Substitutions in a minibinder against ribosome modulation factor

The surface this binder covers on ribosome modulation factor from Alcanivorax borkumensis is mostly helical. It mixes aromatic and aliphatic side chains with acidic and other polar groups, and several glycines leave the backbone exposed.

Target sequence: MKRQKRNKDDRAYNRGYNAGLDGKSREDCPFGTLQARTNWMGGWREGRTDFAHGMLGVASIQNLKNIG

Starting minibinder, 93 residues: SEIKERVRKFIELLRSKGFSEKEIEEKIKIFSQFDETNASILLKYAIEVLKNQPKKIAEKILEKLRELAKKGETLSREEKKEFFAFTREVIAQ

Computed backbone of the complex, before any changes:
């Protein structure tokens, strides 16, 4: 059983999340309704954040290993 | 278009690490098993994370991705975060 199950909100949020991971602009939101756009934007912000977090430790380790 | 450019960059990156043309073909096939959205995201991340990593580390990370591809064309948010965390752990060692 899924505790965070969402129907329509999950689709818009997930589309936004993937767009954020991919570095797409906020202006690329494909949804017309306020609810869907809001959910997309929330996902987008999380995708940007998760991508940045994925890179933070990598950059630090690379600098130490490469002395550069 | 976008994905084609990322594939080009990825090939050049692997070539610079000493992967053979046959090995590069095999690594590219991993991404073709995902839907276009996930493949594009994963190529973007892989290019960045492997930029300054030796061949051995790149092999470990790409093998993890091959394992994930066997589960289906789409990765969940949690699966993507798991992959990101795995890459950080491998690089830290």

Every structure and every change in binding here comes from computation, not experiment. Each trial is made from, and compared with, the best design so far, called the incumbent. Substitutions are always in the binder.

Trial 1. Following Ala92→Phe + Gln93→Tyr, this binder is predicted to bind about as tightly as the starting design. Both substitutions put aromatic rings at the C-terminus, where helix 5 ends. Neither design can be placed reliably on the target, so there are no contacts to interpret. The start remains the incumbent.

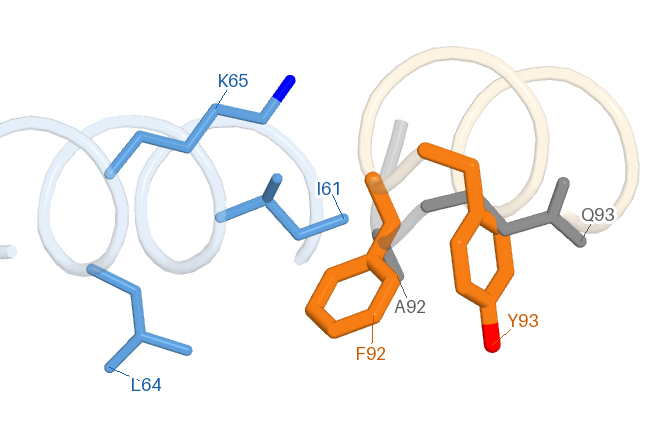
Ala92→Phe + Gln93→Tyr near target Ile61, Leu64 and Lys65, with old side chains gray, new ones orange and target residues blue. Each close-up shows one of several predicted models, with close polar atoms joined by dashes; the text follows the consensus of the predictions, so the two can differ.

Trial 2. For Val49→Ala + Arg88→Gly, the computed verdict is beneficial. The binder now has a credible docked position, with its Ala49 in helix 3 grazing target Met55, Val58 and Gln62, while its Gly88 in helix 5 makes no lasting contact. Trimming bulk may let the helices approach this largely nonpolar patch, though neither substitution is tested alone. Both are carried forward.

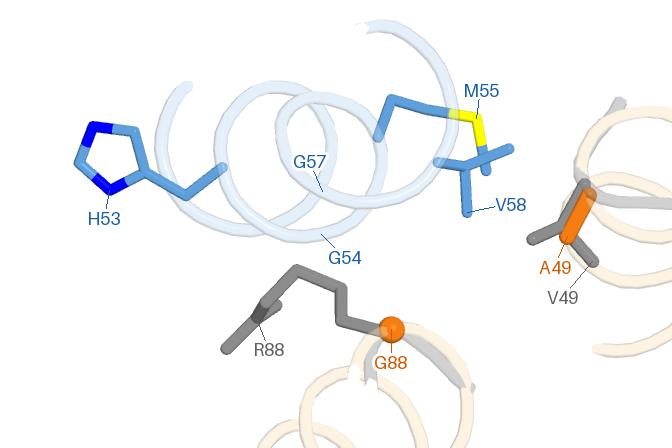
Val49→Ala + Arg88→Gly beside target Gly54, Met55, Gly57 and Val58.

Trial 3. All told, the Ala49→Met + Arg77→Val variant is predicted to bind far more weakly. In the incumbent, Arg77 in helix 5 hydrogen-bonds to target Tyr13, lies against Tyr17 and forms a salt bridge with Glu46. Valine has neither that reach nor that charge, and methionine puts bulk back at binder position 49. Either could explain why the variant no longer docks convincingly, and it is dropped.

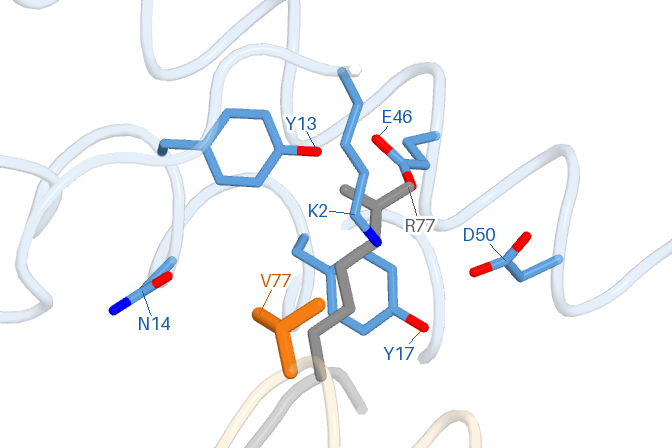
Arg77→Val with target Tyr13, Tyr17, Glu46 and Asp50.

Trial 4. Following Tyr45→Trp + Lys80→Tyr, the binder is expected to bind far more tightly. Its Trp45 in helix 3 covers target Phe51, Gly54 and Met55 as tyrosine does, minus the hydrogen bond to the Gly54 backbone. Its Tyr80 in helix 5 stays on target Leu21 but gives up lysine's hydrogen bond to target Asn18. Binder Phe84 also gains packing on target Asp50 and Phe51, and binder Arg77 on target Glu46. Broader nonpolar burial plausibly outweighs the lost hydrogen bonds. This variant becomes the incumbent.

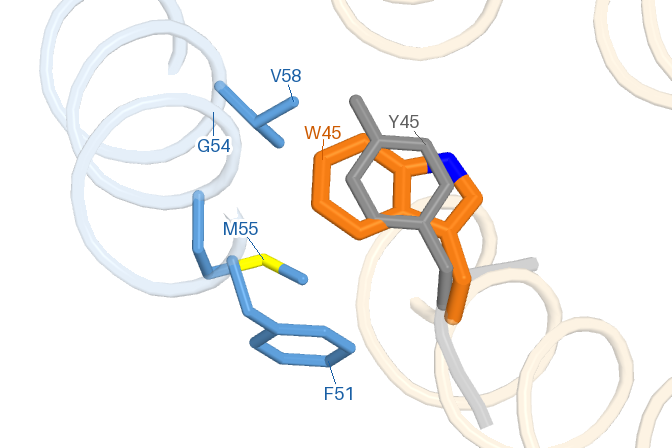
Tyr45→Trp against target Phe51, Gly54, Met55 and Val58.

Trial 5. For Glu2→Ile + Lys44→Arg, the predicted verdict is inconsequential. Binder Arg44 in helix 3 keeps lysine's packing on target Asp22 and Phe51 and adds a hydrogen bond to the target Leu21 backbone. Replacing binder Glu2 in helix 1 removes both a salt bridge with target Lys24 and a likely repulsion from target Asp22, which may cancel out. The incumbent stays.

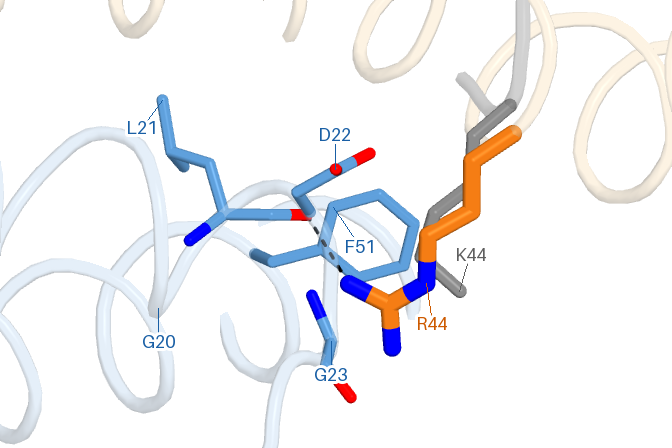
Lys44→Arg beside target Leu21, Asp22 and Phe51.

Trial 6. Overall, the Lys44→Arg + Trp45→Tyr variant is modelled to bind much like the incumbent. The arginine again reaches the target Leu21 backbone. The tyrosine keeps target Phe51 and Met55 but leaves Gly54, which binder Phe84 now covers. Since tyrosine suffices here, binder Tyr80 may account for much of trial 4's gain, although the arginine could be masking a loss. Neither substitution is kept.

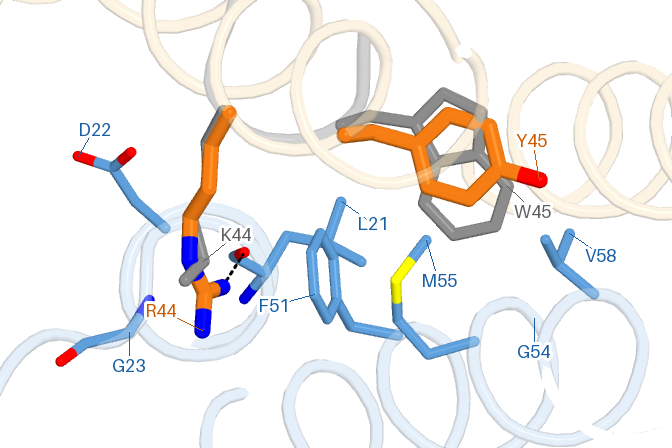
Lys44→Arg + Trp45→Tyr with target Leu21, Asp22, Phe51, Gly54 and Met55.

Trial 7. With Asp35→Val + Thr87→Ile, the binder is predicted to bind far less tightly. Its loop position 35 has no persistent target contact either way, while its Ile87 in helix 5 rests on target Val58, which threonine only brushes. Despite this and other new contacts, binder Arg6 and Ser40 lose their hydrogen bonds to target Asp22, and binder Thr37 leaves target Asn18. Disturbing this polar edge may cost more than the added packing returns. The pair is discarded.

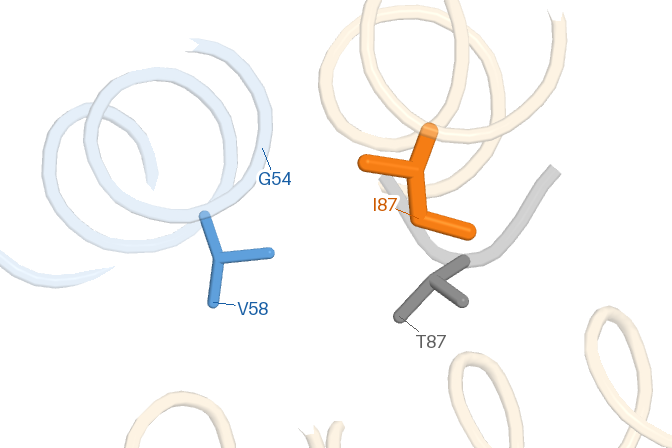
Thr87→Ile near target Gly54 and Val58.

Trial 8. The computed verdict on Glu2→Gln + Trp45→Met is strongly detrimental. Glutamine turns the salt bridge with target Lys24 into a hydrogen bond. Methionine touches target Leu21 and Phe51 but leaves Gly54 and Met55, and binder Arg6 and Ser40 again lose their bonds to target Asp22. A flexible chain probably covers the flat surface at a glycine less well than a ring does, but the two substitutions cannot be separated. The incumbent stands.

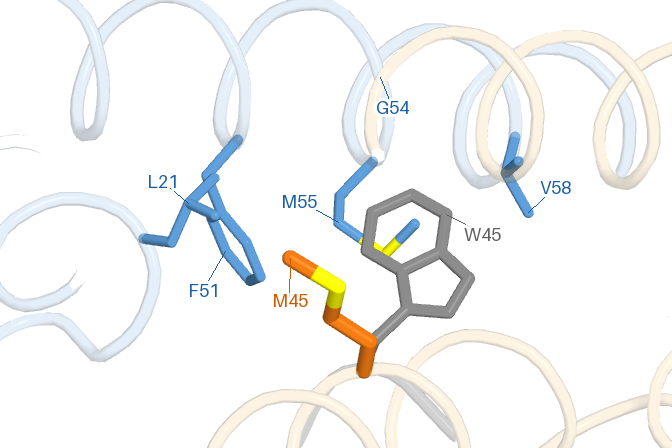
Trp45→Met with target Leu21, Phe51, Gly54 and Met55.

Trial 9. On balance, the Asn38→Ser + Thr87→Phe variant is expected to bind more weakly. The serine in helix 3 loses asparagine's light contact with target Asn18, and the phenylalanine, for all its size, only skims target Gly54. Binder Trp45 comes off that glycine, and the hydrogen bonds from binder Arg6 and Ser40 to target Asp22 disappear, suggesting a shift in how the binder sits. Both substitutions are dropped.

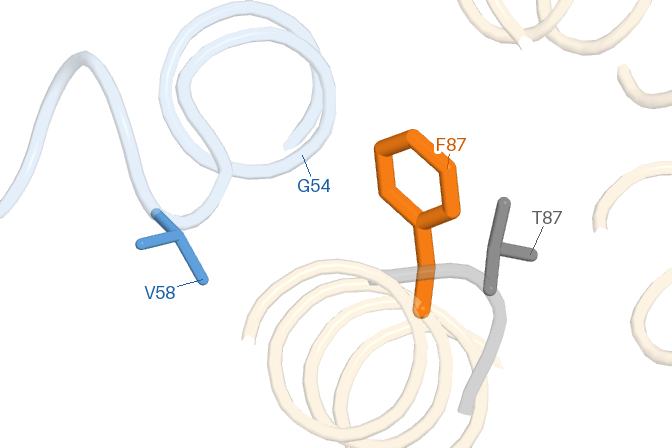
Thr87→Phe near target Gly54 and Val58.

Trial 10. Following Phe10→Leu + Lys44→Arg, predicted binding is about as tight as the incumbent's. Binder position 10 in helix 1 holds no stable target contact with either side chain. The arginine repeats its hydrogen bond to the target Leu21 backbone while binder Glu48 slips off target Phe51, possibly an even trade. Nothing is carried forward.

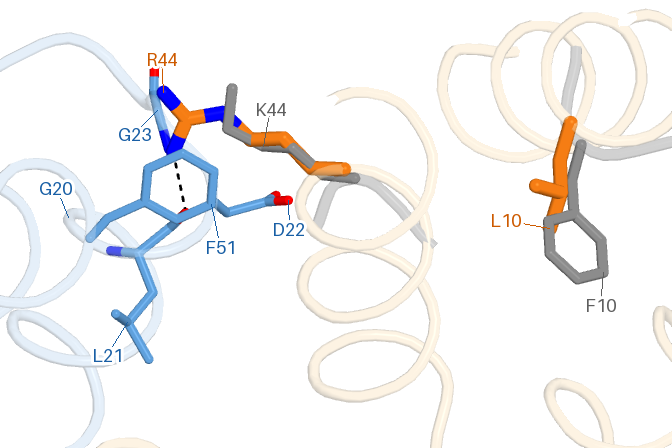
Lys44→Arg + Phe10→Leu, shown with target Leu21, Asp22 and Phe51.

Trial 11. For Glu48→Met + Lys81→Ala, the modelled verdict is detrimental. The methionine in helix 3 meets target Phe51 and Met55 just as glutamate does, but the alanine in helix 5 cannot reach target Asp50 as lysine does. Binder Arg77, Phe84 and Ile91 also lose packing on target Glu46, Asp50 and Ile61, respectively. Removing a long, positive side chain beside this acidic patch may loosen helix 5, though methionine could share the blame. The incumbent is unchanged.

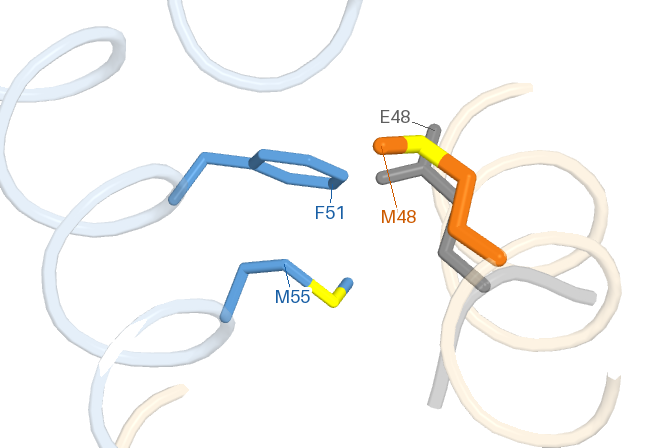
Glu48→Met against target Phe51 and Met55.

Trial 12. All told, the Ile41→Leu + Glu48→Ile variant is predicted to bind more weakly. The leucine in helix 3 keeps contact with target Asn18, Leu21 and Asp22, while the new isoleucine holds target Met55 but loses Phe51. Binder Lys44 gains a salt bridge with target Asp22, yet binder Arg6 and Ser40 lose their hydrogen bonds to it. Side-chain shape may matter here as much as hydrophobicity. This pair is not kept.

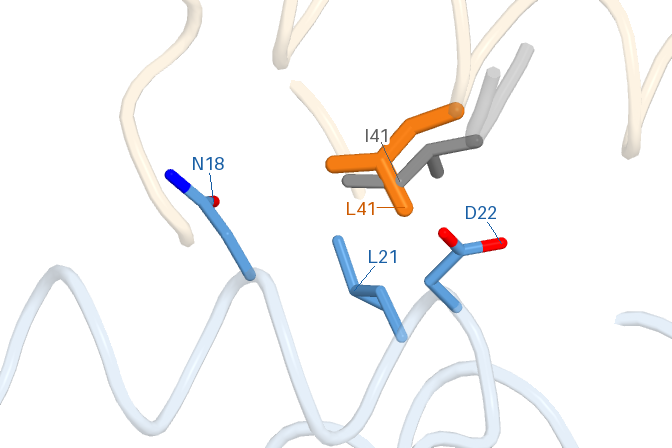
Ile41→Leu among target Asn18, Leu21 and Asp22.

Trial 13. Following Lys44→Arg + Gly88→Ala, this binder is expected to bind more tightly. The arginine makes its usual bond to the target Leu21 backbone. The alanine lightly touches target Gly57, Val58 and Ile61, where glycine reaches only Ile61, and binder Phe84 gains target Gly54. Arginine brings no clear gain in trials 5, 6 and 10, so alanine may help by filling a small gap or steadying helix 5, but only the pair is tested. The variant becomes the incumbent.

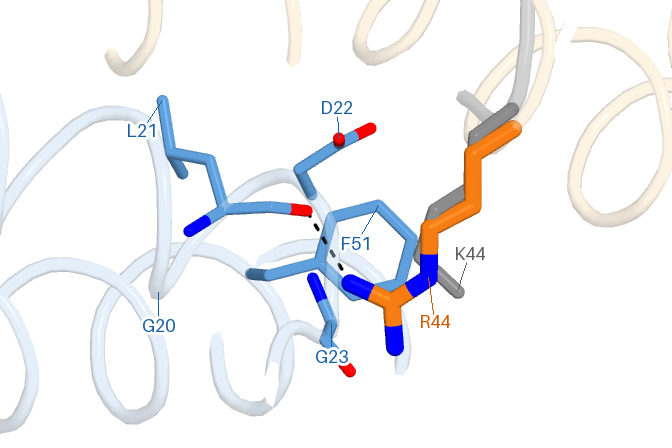
Lys44→Arg with target Gly20, Leu21, Asp22, Gly23 and Phe51.

Trial 14. The predicted verdict on Thr37→Ser + Trp45→Tyr is detrimental. The serine in helix 3 exchanges threonine's packing on target Asn18 for a hydrogen bond, and tyrosine misses target Val58, which tryptophan reaches in this incumbent. Hydrogen bonds from binder Arg6 to target Asp22 and from binder Gln53 to target Gln62 are also lost. Given the tolerance for tyrosine in trial 6, the cost may come from serine or from the ring's changed surroundings. The incumbent stays.

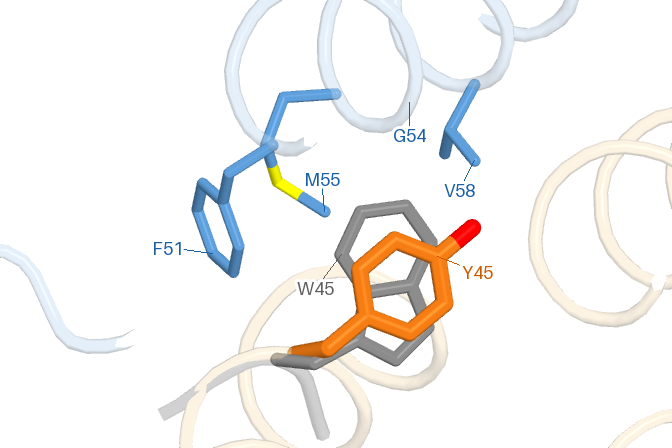
Trp45→Tyr against target Phe51, Gly54, Met55 and Val58.

The best design overall comes from trial 13 and is predicted to bind far better than the start, with a confidently modelled interface. Relative to the start, it carries Lys44→Arg + Tyr45→Trp + Val49→Ala + Lys80→Tyr + Arg88→Ala.

Final sequence: SEIKERVRKFIELLRSKGFSEKEIEEKIKIFSQFDETNASILLRWAIEALKNQPKKIAEKILEKLRELAKKGETLSREEYKEFFAFTAEVIAQ

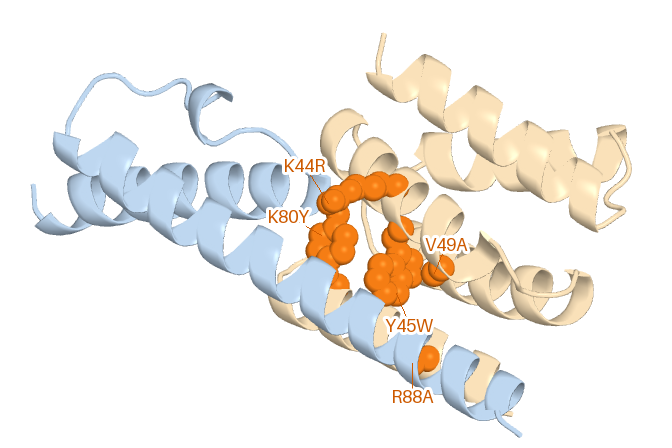
The whole final complex, with the target pale blue, the binder pale orange and side chains that differ from the start as orange spheres.

Against this target, the predictions favor a nonpolar core on binder helices 3 and 5. That means an aromatic ring at binder position 45, tryptophan in the best design, over target Phe51, Gly54 and Met55. It also means binder Ile41, Tyr80 and Phe84 around target Leu21, and binder Ile91 on target Val58 and Ile61. Small side chains are favored at binder positions 49 and 88, facing the target from Met55 to Gln62.

Around that core, the predictions favor long, positive side chains at binder positions 77 and 81, beside target Glu46 and Asp50, and accept lysine or arginine at binder position 44. Hydrogen bonds from binder Arg6 and Ser40 to target Asp22 look worth preserving, since the variants that lose both are all predicted to bind more weakly. The changes to avoid in the binder, each seen only as part of a pair, are bulk at 49 or 87, methionine at 45, nonpolar replacements for Glu48, and short, uncharged side chains at 77 or 81.